A binder for this site on a HIT family protein has to cover exposed aromatic and small aliphatic side chains while also accommodating the charges and backbone groups that lie among them, mostly on loops. The binder here is an 85-residue minibinder. All structures and outcomes below come from computation, and none reflects a measured affinity.

Target sequence: MSGAPCVFCRIVEGTEPSQPVYEDAHTIAFLNVAQATKGHTLVVPRRHHRDLTEIPPEEAAHVMRATVEVAGRLTRALRAPGINLWHASGETAWQSVFHFHIHVVPRYATADLTPPWTEYALPLASLRGLAEEIRSGA

Starting binder sequence: MRFDAEIRGFKYYVELKPYEAFIGNIRLLRAKLYHEGEEQPEIAKNFLVDKIGLLEEFAKNPGIDGEFAKALYEKREEIKKEFLN

The two are predicted to dock like this:
């Protein structure tokens, strides 16, 4: 019996249904069961890391390398002229599964997704101050 | 709102809360599925309250995703009563 409470850990172990499209030593990619667009794929590290704040940088690099390969396969196989990457870390960002993953969402038309945000402007001085705050790590 | 669910012989509970924000004028809900004794939910799902009917289709998905959607859909009338004016 799988003791893992994480659905993605069970997919990695082969004890939860999935449709894999890519695997290597560090990552597995499989179709999302709830498709945003045709081919919506999740790229997942084999090791369990909750989110972007917990994943070791070297593990994130493995996932990103796999993401590039997956995006290429989706583009070629599905003739998708575009790709969006999505990631959510934390409750506020609407994280749905608490095992780090990157969404690779093929795009076929400008209207097949709704834009995720509305932009606003900041004065240059405000941007300079914000950038300084971020560099300090405060 | 909370309710119990049994999935694959294991005890879970569902916690369902509204977000403060909307998408347009429609209330966004977040449901979290907790395995008994776990602090972190196994899976969370966001949906618009007026689109709760789509959960019936998602209930056909394999695995825990489908079972979770099924549990939510079965509570649809109570959910609508709580969160839809």
């Amino acid at each position: 019996m799988s003791g893992a409470p994480c659905v993605f850990c069970r997919i990695v172990e082969g004890t939860e249904p999935s449709q894999p499209v890519y695997e290597d030593a560090h990552t597995i990619a499989f179709l999302n069961v709830a498709q945003a667009t045709k081919g919506h794929t999740l790229v997942v590290p084999r090791r369990h890391h909750r989110d972007l704040t917990e994943i070791p940088p070297e593990e994130a690099a493995h996932v990103m390398r796999a993401t590039v390969e997956v995006a290429g396969r989706l583009t070629r196989a599905l003739r998708a002229p575009g790709i969006n990457l999505w990631h959510a870390s934390g409750e506020t960002a609407w994280q749905s599964v608490f095992h780090f993953h990157i969404h690779v969402v093929p795009r076929y038309a400008t209207a097949d997704l709704t834009p995720p945000w509305t932009e606003y402007a900041l004065p240059l001085a405000s941007l300079r101050g914000l950038a300084e705050e971020i560099r300090s790590g405060a | 709102m909370r309710f119990d669910a049994e999935i694959r012989g294991f005890k879970y509970y569902v916690e369902l809360k509204p977000y403060e924000a909307f998408i347009g004028n429609i209330r966004l809900l977040r449901a979290k599925l907790y395995h008994e004794g776990e602090e972190q939910p196994e899976i969370a799902k966001n949906f618009l309250v007026d689109k709760i009917g789509l959960l019936e289709e998602f209930a056909k998905n394999p695995g825990i995703d489908g079972e979770f959607a099924k549990a939510l859909y079965e509570k649809r009338e109570e959910i609508k009563k709580e969160f839809l004016n």

Each trial alters the running best, which is initially the starting design, and is compared with it. Substitutions are always in the binder.

Trial 1 combines Gln40Asp and Glu42Phe. Loop residue Gln40 rests against target Phe98, while Glu42, on strand 4, touches target Pro5 and forms a salt bridge with target Arg10. The variant ranks worse and is dropped. It cannot be placed reliably on the target; the lost charge pair or the shorter side chain at 40 could be responsible.

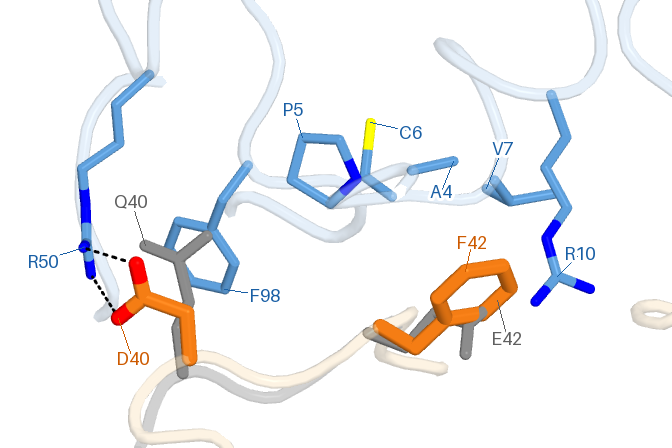
Glu42Phe and Gln40Asp near target Pro5, Arg10, Arg50 and Phe98, with old side chains gray, new ones orange and target residues blue. Only one of the repeated predictions is pictured each time, with dashes for its possible hydrogen bonds; the description keeps to bonds found in a majority of the models.

In trial 2, Tyr19Pro replaces a loop tyrosine that lies against target Trp94 and hydrogen-bonds to the backbone of target Glu91. Predicted binding is reduced, so the tyrosine stays. No dependable pose emerges, perhaps because proline cannot donate a hydrogen bond and also constrains the loop.

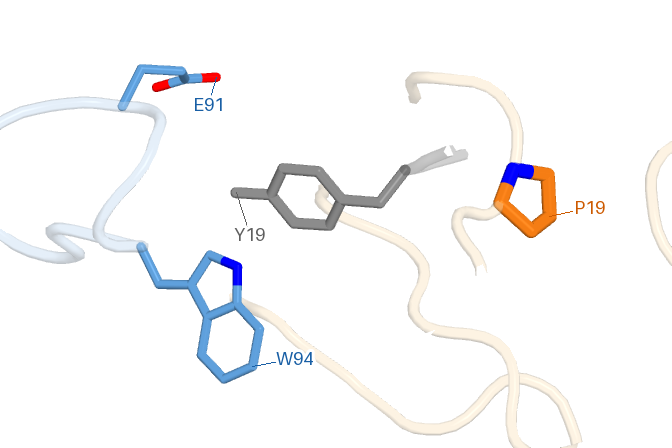
Tyr19Pro, laid onto the earlier pose, beside target Glu91 and Trp94.

Trial 3 makes Arg30Glu on strand 3. The arginine contacts target Glu91 and Trp94, forms a salt bridge with that glutamate and hydrogen-bonds to the backbone of target Gln95. This design ranks lower and is set aside. Its placement is uncertain, but an acid facing target Glu91 would be expected to turn attraction into repulsion.

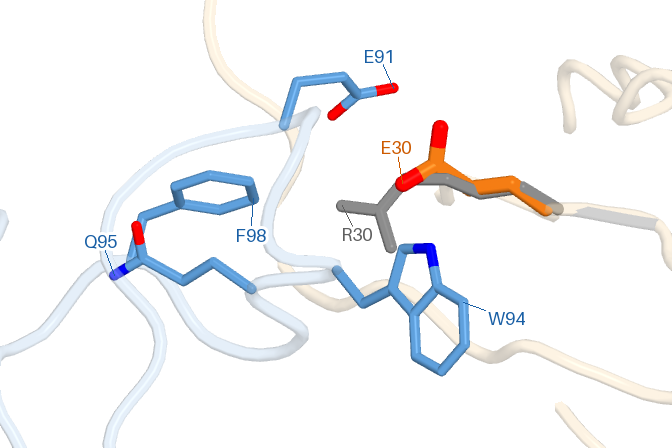
Arg30Glu, overlaid on the earlier pose, with target Glu91, Trp94 and Gln95.

Trial 4, Tyr19Gln, changes the loop tyrosine that meets target Trp94 and the Glu91 backbone. The modelled interface improves, and this becomes the running best. Gln19 hydrogen-bonds to target Trp94, and binder Ala21 now lies against the same tryptophan. A slimmer polar side chain may let the loop settle around the indole ring while still offering a hydrogen bond, as proline could not.

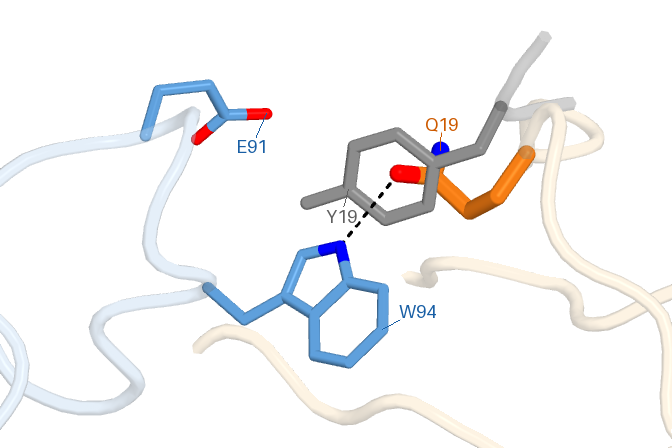
Tyr19Gln with target Glu91 and Trp94.

Arg30Leu and Glu42Tyr come together in trial 5, replacing the strand residues that form salt bridges with target Glu91 and Arg10, respectively. The variant ranks far worse and is discarded. No binding mode is predicted with confidence. Removing both charge pairs is a plausible cause, though the share of each substitution is unknown.

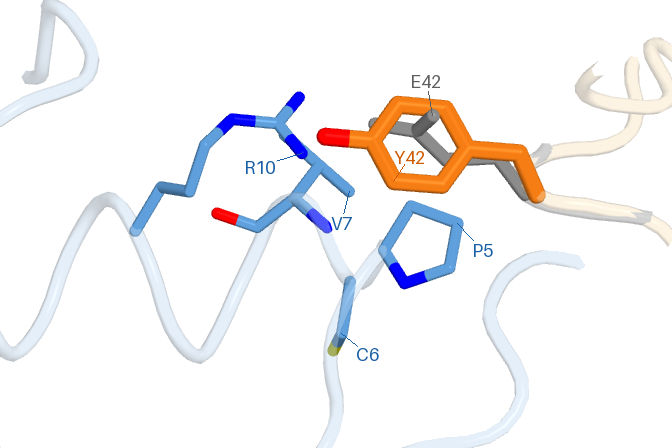
Glu42Tyr, superimposed on the earlier pose, near target Pro5, Val7 and Arg10.

Trial 6 introduces Gln40Glu where the binder loop leans on target Phe98. Predicted binding is essentially unchanged, and Gln40 is retained. The glutamate keeps the Phe98 contact and adds a salt bridge to target Arg50, while binder Ala44 loses its packing against target Ser96. The new charge pair may only just repay that loss and the cost of shedding water.

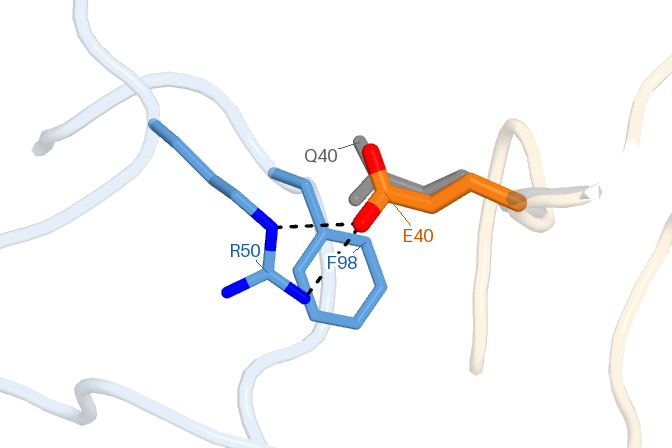
Gln40Glu with target Arg50 and Phe98.

In trial 7, Ile64Asn alters a helix 2 residue that sits against target Val7 and Glu16 and makes a backbone hydrogen bond to the latter. Predicted affinity is much lower, so Ile64 remains. The complex has no trustworthy pose. A polar amide is probably a poor substitute for hydrocarbon next to the target valine.

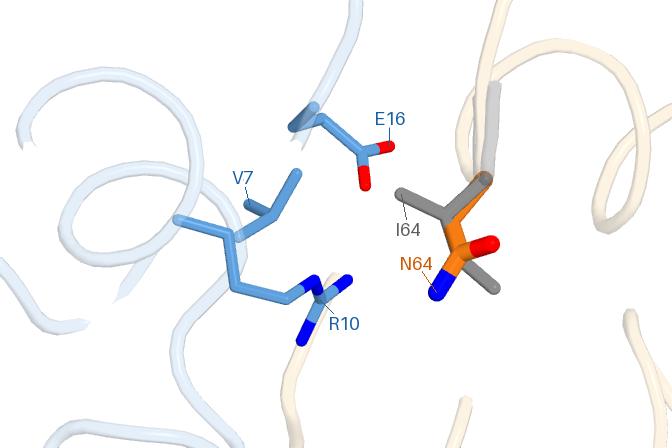
Ile64Asn among target Val7, Arg10 and Glu16.

Trial 8 is Glu38Asn, at a loop position touching target Pro5. It ranks lower and is not kept. Asn38 makes no persistent contact with the target, and binder Glu42 also loses its packing on Pro5. Glutamate's extra methylene may provide the reach needed to meet the proline ring, although the charge changes too.

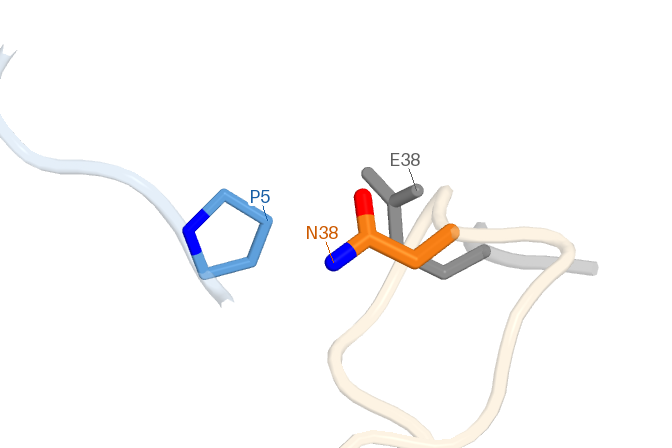
Glu38Asn beside target Pro5.

Pro41His, in trial 9, replaces a loop proline that lies against target Phe98. The modelled interface deteriorates sharply, and the proline is kept. With the variant's position unresolved, the reason is conjectural: proline offers a compact nonpolar face to the aromatic ring and stiffens the loop before strand 4, and histidine may do neither.

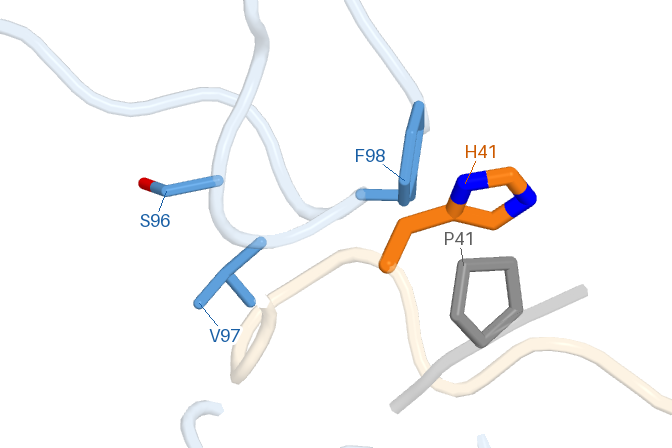
Pro41His, laid onto the earlier pose, near target Ser96, Val97 and Phe98.

Trial 10 makes Gln40Asn, shortening the other loop side chain on target Phe98 by one methylene. The design ranks worse, leaving the running best as it is. Asn40 has no lasting contact with the target. Since glutamate is tolerated here and the shorter amide is not, length appears to matter more than charge, which also fits the aspartate in trial 1.

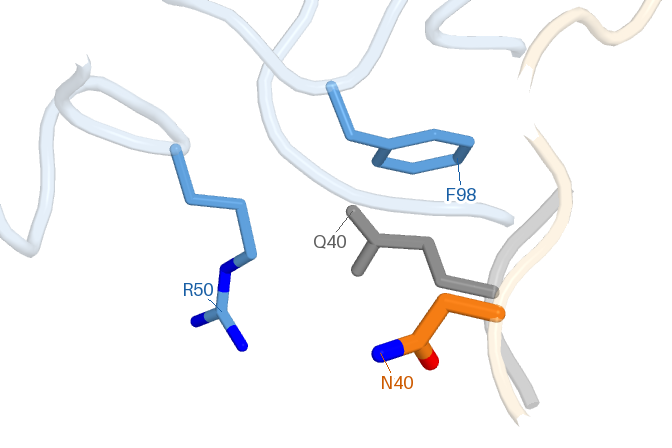
Gln40Asn with target Arg50 and Phe98.

Trial 11 pairs Ala21Ser with Ala44Ser. Loop residue Ala21 touches target Trp94, and Ala44, on strand 4, sits against target Ser96, joined to it by a hydrogen bond between their backbones. Predicted binding is greatly reduced, and both alanines stay. No reliable pose is found. A hydroxyl could crowd the backbone pairing or be unfavorably buried against the tryptophan, and this trial cannot distinguish the two.

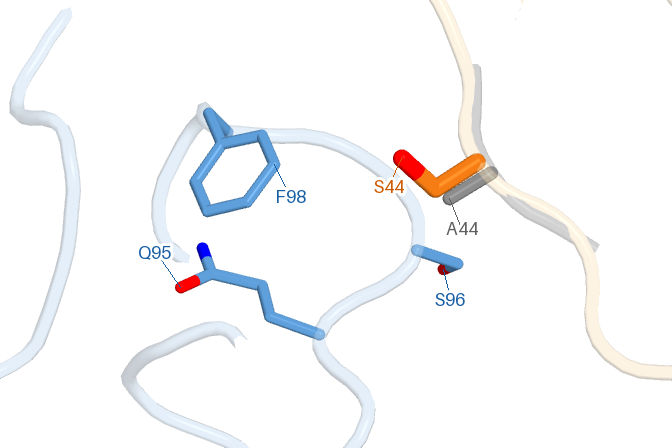
Ala44Ser near target Gln95, Ser96 and Phe98.

In trial 12, Arg30Lys puts a different positive side chain at the strand 3 position that engages target Glu91, Trp94 and the Gln95 backbone. It ranks far lower and is rejected. The variant's placement is again uncertain, but charge alone seems insufficient. Arginine's flat guanidinium group can lie on an aromatic ring while donating hydrogen bonds in several directions, a geometry that lysine's amine cannot reproduce.

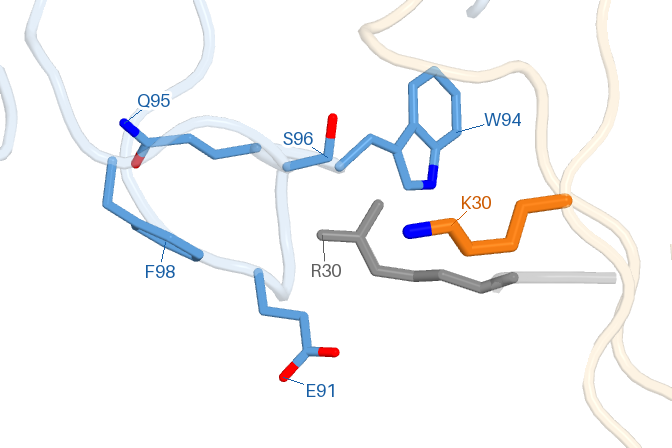
Arg30Lys with target Glu91, Trp94 and Gln95.

Trial 13 makes His35Ile at a strand 3 position with no consistent target contact. Predicted affinity is lower, so the histidine is retained. Ile35 does reach target Pro5, and the contacts therefore do not explain the result.

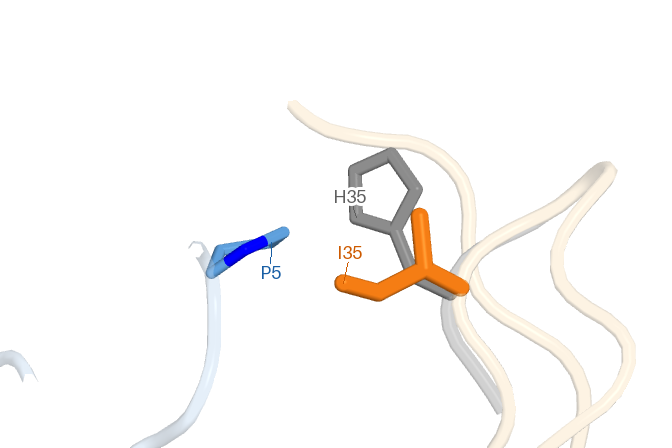
His35Ile beside target Pro5.

Trial 14 combines Ala21Tyr, in the loop touching target Trp94, with Ile64Leu, on helix 2 against target Val7 and Glu16. The variant ranks higher, and both substitutions are carried forward. Tyr21 only grazes the tryptophan. Leu64 keeps the Val7 contact and the backbone hydrogen bond to Glu16, though it no longer packs against that glutamate. Binder His35 now meets target Pro5, and binder Glu42 extends to target Cys6 and Val7. This suggests a closer seating on that stretch of the target, which cannot be credited to either substitution alone.

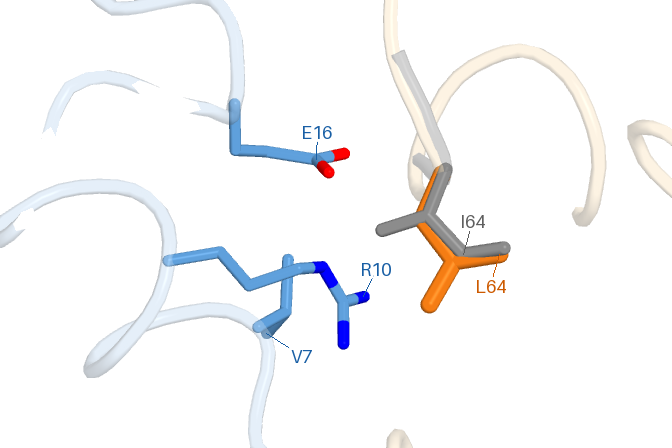
Ile64Leu among target Val7, Arg10 and Glu16.

In trial 15, Asp65Phe replaces a helix 2 aspartate that touches target Val33. Predicted binding is improved, giving a new running best. Phe65 covers both Val33 and Ala34 of the target; binder Asn61 gains contact with Val33, while binder Ile43 loses contact with target Val7. A nonpolar ring probably suits this small hydrophobic patch better than a carboxylate, which is costly to remove from water.

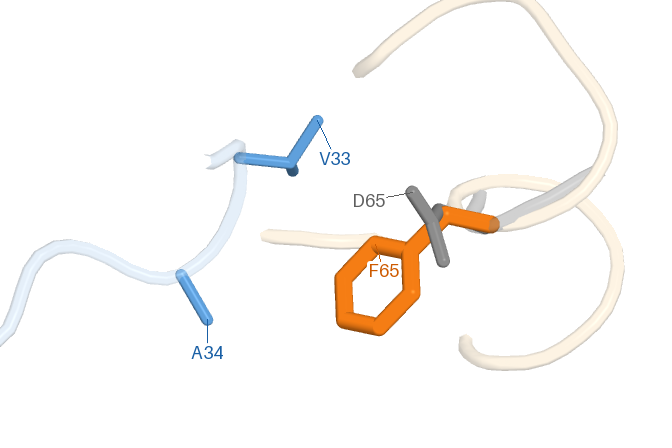
Asp65Phe with target Val33 and Ala34.

Trial 16 makes two loop substitutions, Arg8Phe and Tyr21Met. Binder Arg8 forms a salt bridge with target Glu16 but lies near the like charge of target Arg10, and Tyr21 by now rests on target Trp94. The ranking is about the same, and neither is adopted. Binder Phe8 finds no stable partner, Met21 maintains the tryptophan contact, and binder Phe65 adds contacts with the target's Val7 and Phe8. Losing an attraction and a repulsion together may roughly cancel, though the two substitutions could also offset each other.

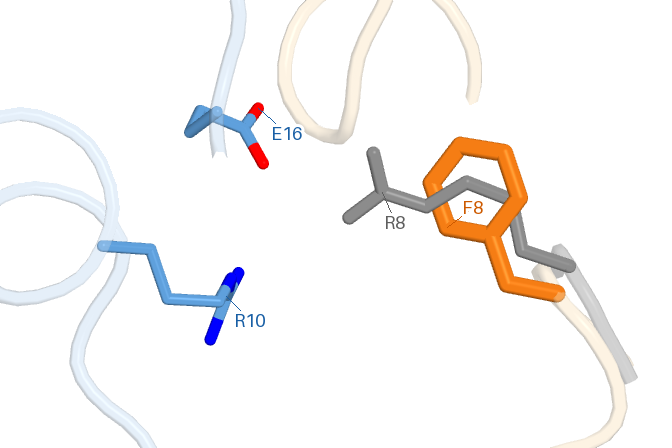
Arg8Phe near target Arg10 and Glu16.

Arg30Tyr and Phe65Trp make up trial 17. Arg30 links strand 3 to target Glu91, Trp94 and Gln95, and Phe65 on helix 2 spans target Val33 and Ala34. The modelled interface deteriorates badly, so the running best stands. Tyr30 merely touches Glu91 and Trp65 only Val33. Binder Gln19 loses its hydrogen bond to target Trp94, although binder Glu38 gains contact with target Ala4. Loss of the arginine's network would fit the earlier results at 30, but Trp65 may contribute.

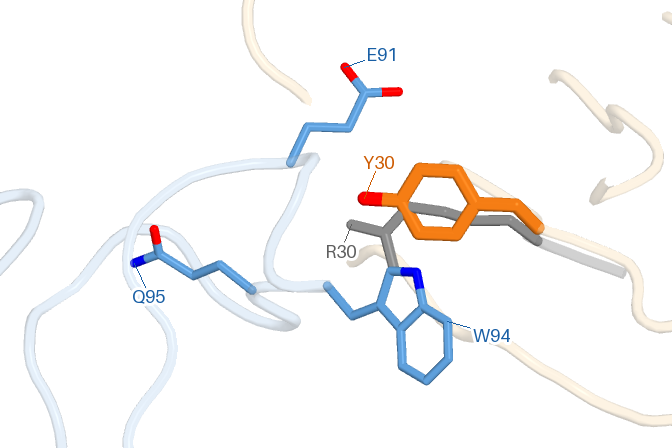
Arg30Tyr with target Glu91, Trp94 and Gln95.

Trial 18 applies Gln40Glu to the current running best, where the loop glutamine still rests on target Phe98. Predicted affinity is about level, and Gln40 stays. As in trial 6, the glutamate holds the ring contact and pairs with target Arg50, suggesting that this salt bridge brings little net benefit.

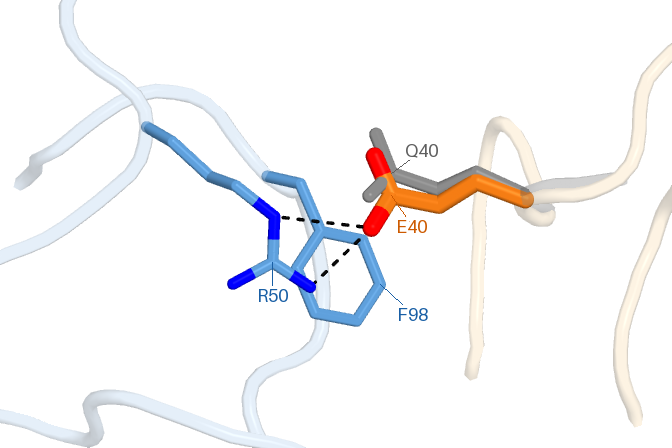
Gln40Glu beside target Arg50 and Phe98.

The best design overall is that of trial 15, carrying Tyr19Gln, Ala21Tyr, Ile64Leu and Asp65Phe. It ranks far better than the start, and its interface is predicted with confidence.

Final binder sequence: MRFDAEIRGFKYYVELKPQEYFIGNIRLLRAKLYHEGEEQPEIAKNFLVDKIGLLEEFAKNPGLFGEFAKALYEKREEIKKEFLN

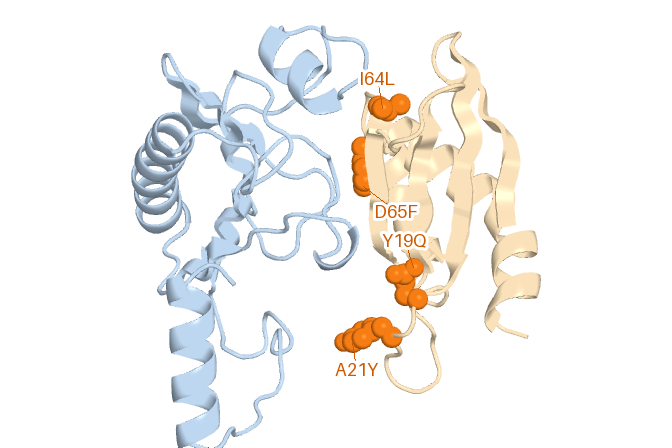
The whole final complex, with the target pale blue, the binder pale orange and side chains that differ from the start as orange spheres.

The predictions favor an arginine at binder position 30, where one side chain engages target Glu91, Trp94 and the Gln95 backbone. Nearby, they prefer glutamine at binder 19 to hydrogen-bond with target Trp94, while binder 21 appears to accept tyrosine or methionine. Helix 2 does best with nonpolar side chains: an aliphatic residue such as leucine at 64 against target Val7, and phenylalanine at 65 over target Val33 and Ala34. Target Phe98 is best served by binder Pro41 and a side chain of glutamine or glutamate length at 40, and target Pro5 by keeping binder Glu38. Binder Glu42, paired with target Arg10, and Ala44, against target Ser96, also seem worth preserving, though they are changed only alongside other residues.

The predictions disfavor replacing binder Arg30, even with lysine, shortening the side chains at 38 or 40, and placing proline at 19, isoleucine at 35, histidine at 41 or asparagine at 64. An added contact or salt bridge does not by itself make a design rank higher.